The target was an LprI-like N-terminal domain-containing protein from Alphaproteobacteria, and the sequence used may be just one domain of it.

Target sequence: MRQCISFRRLLLGFVLTFLPFSPASAQNTVNCDNPVSQMEMTLCAERDWQAADAELNTVYKVAMEKMREMDGYLPDSLKGATEALRDAQRAWVPYRDKACAAYGFLARGGTLEPQLIYVCRAQLTRTRVTELNELAGGLGN

The starting design was a minibinder of 69 residues: MVTFEDLEGLSDEEVREKLREAARELLEVSPDAPEGLKSMARGAIKFDYGKREAAALLLFFARQIERAR

A model of the two together, with the target as the first chain:
């Protein structure tokens, strides 16, 4: 006897809008030449790490393109440059984050700890940028 | 080179003054250092950290100065 007919319909007339809750946009940019609190110094270190990470992403794309070019010249049985670099980078990112978390323990329990972690991350990230630039350019005469 | 052993027995203010000296030196020898590092050095000149945090910063800056030579 009766089918299950699933209806219903009430168009609520209200569309779910996903309004992102942005941070308050009324605050001024922190002056990293003259920070006036630990919170400002930590923000400046975070921004510096984000800048280093953006540079790394750019250099990584260039290095991957060079690895793809190298694989294009290799016989199939000798290919693997792109996979090797991809695997190396996938291992390196968690190493950076964990090494800097351990380093932050020098300031554990204080408000300095997050700043120290961000400065550590920025430093390791810039070292990696140098390594990837060398890889991408070191054989390219 | 400064070690944690060198800081045993110093007062908090003695360690903070050594930190300020190292931070000033870092800014002098590394004018092209990343902004996050320079910001940390400027903060170390202006703010009074507790002895443990001051010691951590001092040792960190000592290594950065060594690398700049």
């Amino acid at each position: 006897m009766r089918q299950c007919i699933s209806f219903r319909r009430l168009l609520l007339g209200f569309v779910l809008t996903f309004l992102p809750f942005s941070p308050a946009s009324a605050q001024n940019t922190v002056n990293c030449d003259n920070p006036v609190s630990q919170m400002e110094m930590t923000l400046c270190a975070e921004r510096d790490w984000q800048a280093a990470d953006a540079e790394l992403n750019t250099v990584y794309k260039v290095a991957m393109e060079k690895m793809r070019e190298m694989d294009g010249y290799l016989p199939d049985s000798l290919k693997g440059a792109t996979e090797a670099l991809r695997d190396a980078q996938r291992a390196w990112v968690p190493y950076r984050d964990k090494a800097c978390a351990a380093y932050g323990f020098l300031a554990r329990g204080g408000t300095l700890e997050p700043q120290l972690i961000y400065v550590c991350r920025a430093q390791l990230t810039r070292t990696r940028v140098t390594e990837l630039n060398e890889l991408a350019g070191g054989l390219g005469n | 080179m400064v070690t944690f052993e060198d800081l045993e027995g110093l007062s908090d203010e003695e360690v903070r003054e050594k930190l300020r000296e190292a931070a000033r030196e870092l800014l002098e020898v590394s004018p092209d250092a990343p902004e996050g590092l320079k910001s940390m050095a400027r903060g170390a000149i202006k703010f009074d950290y507790g002895k443990r945090e001051a010691a951590a910063l001092l040792l960190f800056f000592a290594r950065q100065i060594e690398r700049a030579r």

The target's site combined a helical surface, including M41, D48, Y103, L106, L112, V119 and R126, with two loop stretches, C32 to S37 and R108 to T111. The binder met it with helices 3 and 4 and their neighbouring loops. Every structure and outcome here came from computation, and none was checked by experiment. Each variant was built on, and compared with, the best design so far, called the reference.

## Variant 1: P34D

The binder's P34, in the loop before helix 3, rested against the target's R126. Replacing it with aspartate gave a higher predicted affinity, and this variant became the reference.

D34 still packed against R126 and now formed a salt bridge with it, which probably outweighed the approach to the target's like-charged D48. Nearby, the binder's L37 and M40 picked up contacts with the target's V119 and L116, respectively.

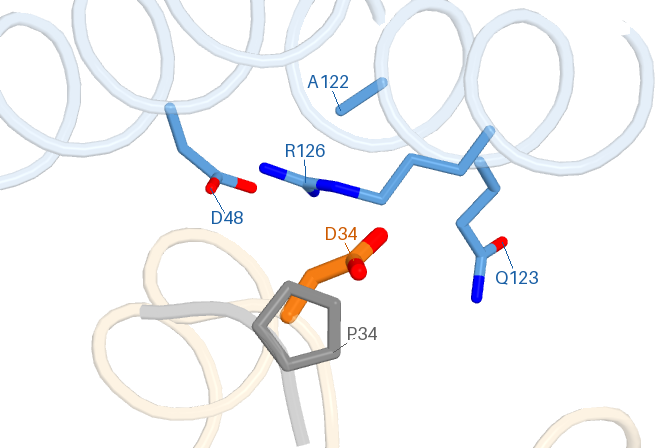
P34D near the target's D48, A122, Q123 and R126, with the old side chain gray, the new one orange and target residues blue. These views use one predicted model apiece and draw its polar contacts as dashes; the description keeps to bonds found in a majority of the models.

## Variant 2: M40F and F60Y

The binder's M40, in helix 3, lay against the target's Q115, L116 and V119, while F60, in helix 4, touched Y103, L116 and V119. With phenylalanine at 40 and tyrosine at 60, the design was predicted to bind far worse.

No reliable pose emerged. A rigid ring or an added hydroxyl may have crowded this largely hydrophobic patch, but the two mutations could not be judged separately.

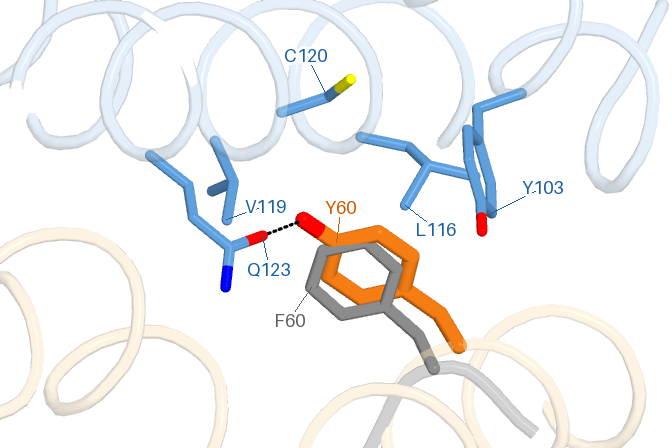
F60Y beside the target's Y103, L116, V119, C120 and Q123.

## Variant 3: A56V and L57A

These mutations enlarged one side chain in binder helix 4 and shortened its neighbour. A56 had touched the target's L106, and L57 its L112. Predicted affinity was much higher, and both mutations entered the reference.

V56 reached both leucines, while A57 only grazed L112. The binder's S39 gained packing and a hydrogen bond to the backbone of target C32, and E53 met target G110, although M40 lost two hydrophobic partners and Y49 its hydrogen bond to target Q38. Redistributing the bulk may have seated the helix better, though neither mutation could take the credit alone.

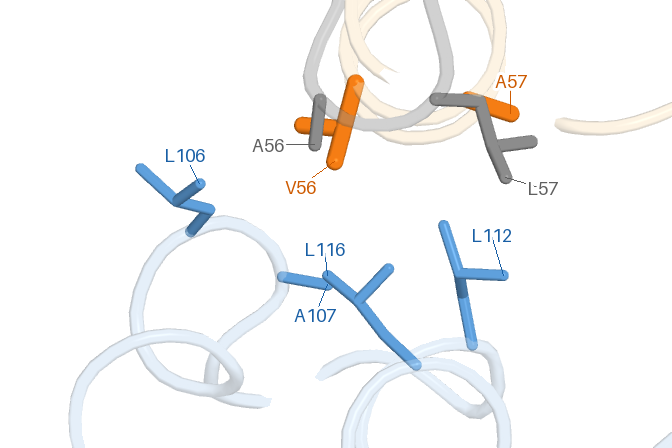
A56V and L57A facing the target's L106, A107, L112 and L116.

## Variant 4: E53D and R63S

Also in binder helix 4, E53 packed against the target's G110 and L112 and hydrogen-bonded to the backbone of T111 and L112. R63 by then had no stable partner. Shortening them to aspartate and serine produced a design predicted to bind better, which took over as the reference.

D53 kept the T111 bond and the L112 packing, and S63 just brushed target Y103. The binder's Y49 gained target M41, and V56 gained target A107. Shorter side chains perhaps allowed a closer fit, but their separate contributions were unknown.

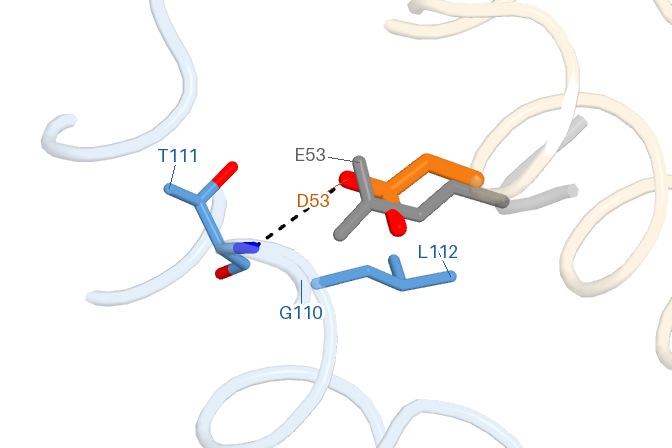
E53D alongside the target's G110, T111 and L112.

## Variant 5: E35L

The binder's E35, early in helix 3, sat near another negative charge, the target's D33. When leucine took its place, predicted affinity was far lower.

L35 made only glancing contact with the target's D48 and R126. Removing an apparent repulsion might have been expected to help, and the contacts did not explain the loss.

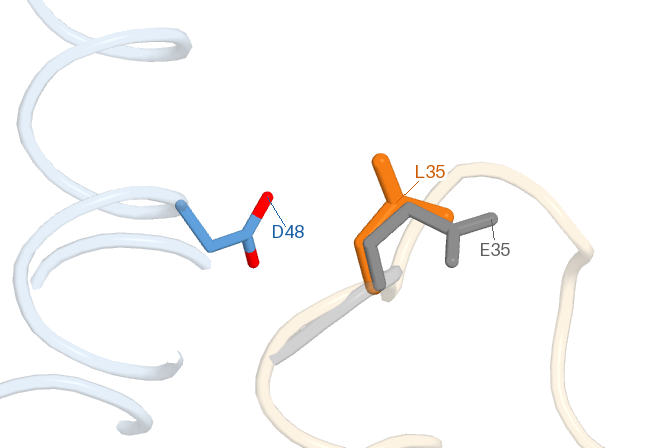
E35L with the target's D48.

## Variant 6: R52M and V56Y

In binder helix 4, R52 hydrogen-bonded to the backbone of target R108, and V56 nestled against L106, A107 and L112. The combination of methionine and tyrosine was predicted to bind much worse.

M52 found no lasting partner, and Y56 kept L106 and A107 but lost L112. Binder D53 added a hydrogen bond to target T111. The missing arginine bond, an oversized ring or both could have been responsible.

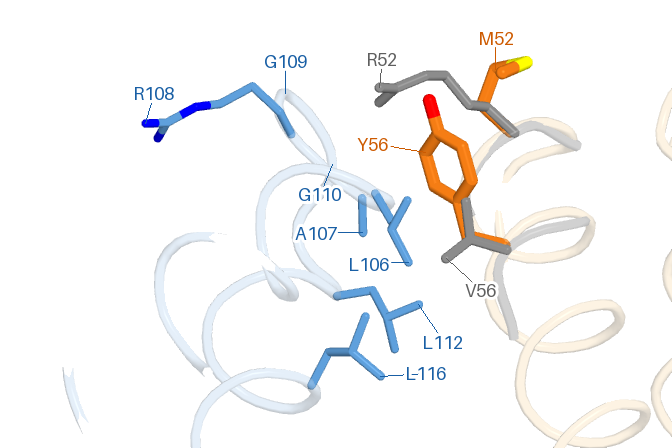
V56Y and R52M near the target's L106 to G110, L112 and L116.

## Variant 7: Y49L

Y49, in the binder loop between helices 3 and 4, lay against the target's M41 and L112. With leucine there, predicted affinity was lower.

L49 barely reached the target's Q38 and M41, and binder V56 lost target L106. New contacts from binder D34, K46 and F47 evidently did not compensate. Leucine was probably too short to span the surface that the ring had covered.

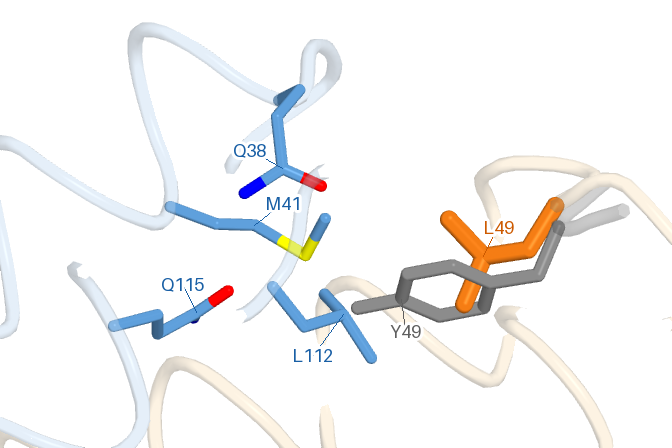
Y49L among the target's Q38, M41, L112 and Q115.

## Variant 8: G43K and S63Q

The binder's G43, in helix 3, lightly touched the target's P35 and M41, as S63 did Y103. Lengthening them to lysine and glutamine left the design predicted to bind far worse.

K43 packed against the target's C32, P35, M41 and C44 and bonded to the C32 backbone, while Q63 hydrogen-bonded to Y103. Despite these and other gains, binder G36, L37 and S39 lost their respective interactions with target D48, V119 and C32. Lysine may have wedged helix 3 away, although its effect was not isolated. New contacts could evidently come at the expense of existing ones.

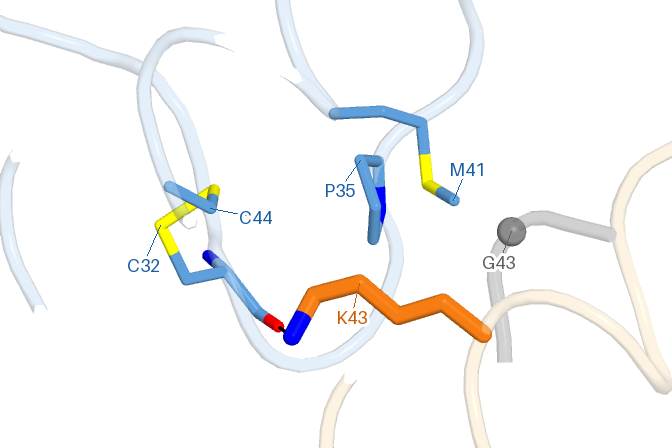
G43K against the target's C32, P35, M41 and C44.

## Variant 9: G36Y

The binder's G36, in helix 3, made a backbone hydrogen bond to the target's D48. Tyrosine at this position sent predicted affinity far lower.

The complex could no longer be modelled with confidence. Glycine likely let the helix approach the target closely, leaving no room for a ring.

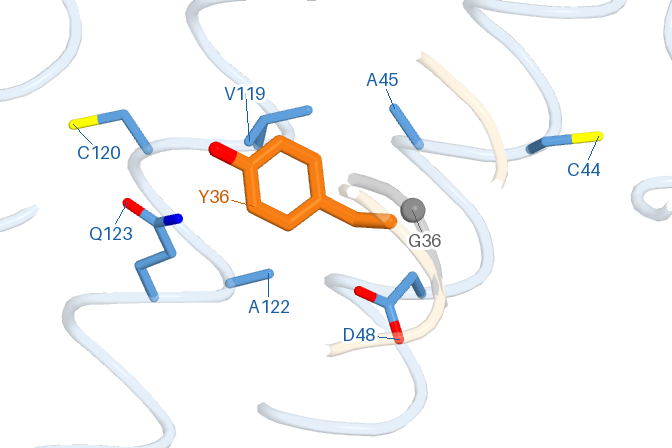
G36Y laid onto the reference's pose, near the target's C44, A45, D48, V119, C120, A122 and Q123.

## Variant 10: R67K

Near the end of binder helix 4, R67 hydrogen-bonded to the target's Q123. Exchanging it for lysine left predicted affinity essentially unchanged, and the reference was kept.

K67 made no persistent contact, suggesting that this peripheral bond contributed little.

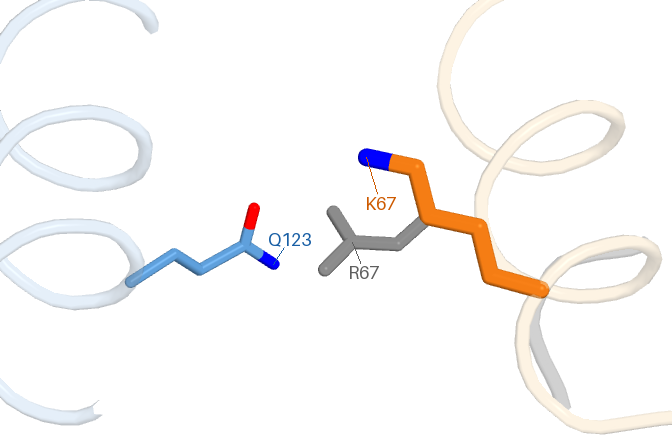
R67K beside the target's Q123.

## Variant 11: D53K

This mutation reversed the charge of the binder's D53, which bonded to the backbone of target T111 and touched L112. The variant was predicted to bind worse.

K53 hydrogen-bonded to the target's Q38 and T111 and still touched L112. Surrounding contacts shifted, with some gained but binder S39, F47 and Y49 losing their packing against target C32, S37 and M41, respectively. A carboxylate, whether glutamate's or aspartate's, probably suited the loop backbone better, since it can accept hydrogen bonds from amides.

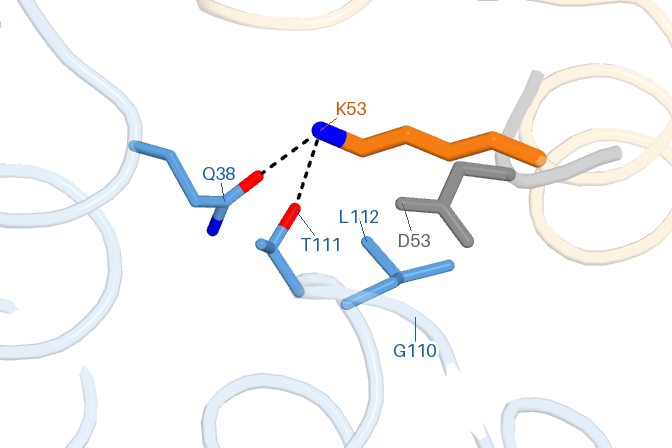
D53K with the target's Q38, G110, T111 and L112.

## Variant 12: L37P and F60S

The binder's L37, in helix 3, touched the target's V119, which F60 also contacted along with Y103 and L116. Proline and serine together gave a much lower predicted affinity.

The binder's placement was too uncertain to assign contacts. Proline could have distorted the helix, and serine would have left the hydrophobic patch uncovered, so either might have been enough.

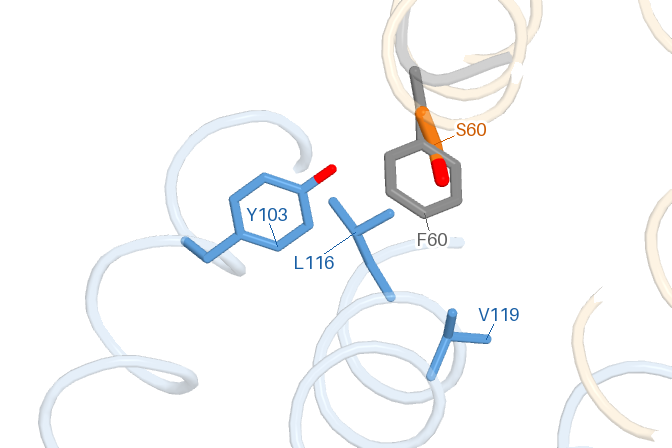
F60S opposite the target's Y103, L116 and V119.

## Variant 13: F47L

F47, in the same binder loop as Y49, rested on the target's S37 and M41. Its leucine replacement was predicted to bind worse.

L47 kept both partners, while binder V56 lost target L106 and D53 added a bond to target T111. The contacts offered only a partial explanation, but the broader ring may have steadied the binder more effectively.

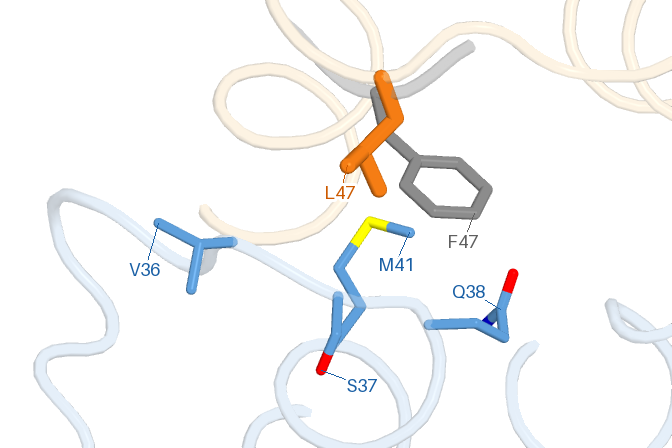
F47L next to the target's V36, S37, Q38 and M41.

## Variant 14: E35R and V56W

Here arginine replaced the binder's E35, close to target D33, and tryptophan replaced V56, which touched target L106, A107 and L112. Predicted affinity came out far lower.

R35 formed no salt bridge with D33 and merely skimmed target D48. W56 retained L106 and A107 and bonded to the L106 backbone but, like tyrosine, lost L112. Binder S39 also stopped packing against target C32. Excess bulk at 56 was a plausible cause, though the arginine could have contributed.

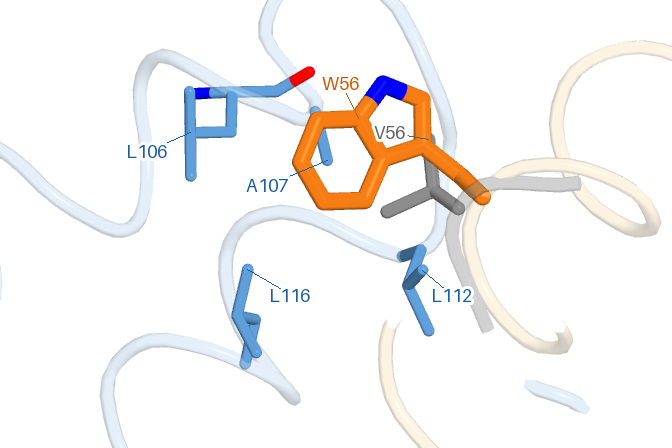
V56W facing the target's L106, A107, L112 and L116.

## Variant 15: R42P and Y49R

The binder's R42, in helix 3, formed a salt bridge with target D33, and Y49 covered target M41 and L112. With proline at 42 and arginine at 49, the design was predicted to bind much worse.

No dependable pose was found. Proline removed the charge and may have kinked the helix, while arginine was probably a poor match for two hydrophobic partners. The effects could not be separated.

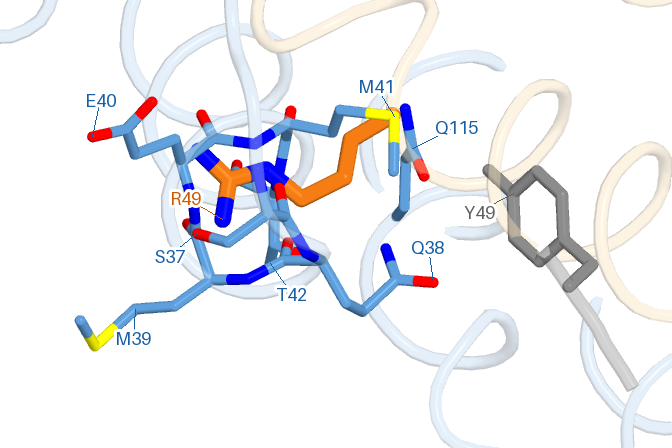
Y49R laid onto the reference's pose, near the target's S37 to T42 and Q115.

## Variant 16: E35R and V56L

Arginine again replaced the binder's E35 near target D33, this time with leucine in place of V56 against target L106, A107 and L112. Predicted affinity was lower than the reference's.

R35 again only skimmed target D48. L56 touched just A107, and binder D53 lost its bond to the target's T111 backbone. The drop was smaller than in variant 14, which differed only at 56, so leucine appeared better tolerated than tryptophan. All three larger replacements for valine lost L112, suggesting a tight fit.

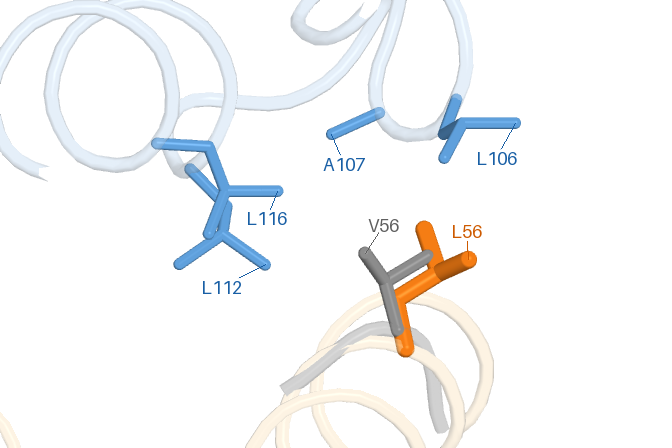
V56L beside the target's L106, A107, L112 and L116.

## What the target wanted

The best design overall was variant 4, carrying P34D, E53D, A56V, L57A and R63S. It had a confidently modelled interface and was predicted to bind far better than the starting design.

Final sequence: MVTFEDLEGLSDEEVREKLREAARELLEVSPDADEGLKSMARGAIKFDYGKRDAAVALLFFASQIERAR

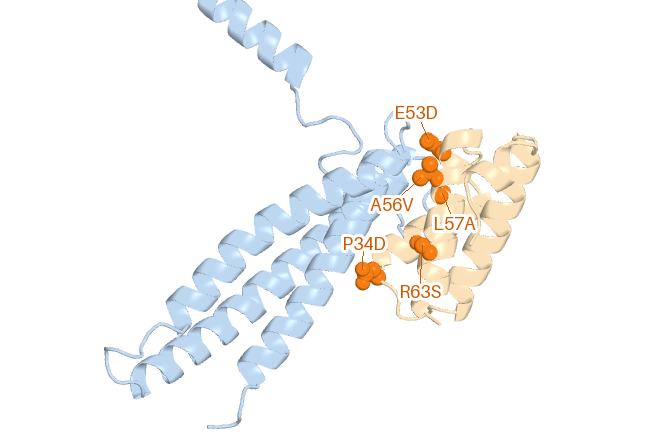
The whole final complex, with the target pale blue, the binder pale orange and the side chains that differ from the start as orange spheres.

The predictions favored a closely fitted hydrophobic centre. Binder V56, introduced together with a small A57, met target L106, A107 and L112. Aromatic rings at binder 47 and 49 flanked target M41, and both did better than leucine. Binder L37, M40 and F60 covered the target's surface around V119, although they were only ever changed in pairs.

Around that centre, the predictions favored aspartate at binder 34 for target R126 and an acidic residue at 53 for the T111 backbone. Binder R42 and R52 supplied bonds to target D33 and the R108 backbone, with their individual worth untested. Glutamate was preferred at 35 for unexplained reasons, whereas 67 accepted lysine as readily as arginine.

The changes to avoid were bulk at binder G36, a charge reversal at 53 and, on the evidence of paired mutations, a long side chain at 43, residues larger than valine at 56 and prolines within helix 3.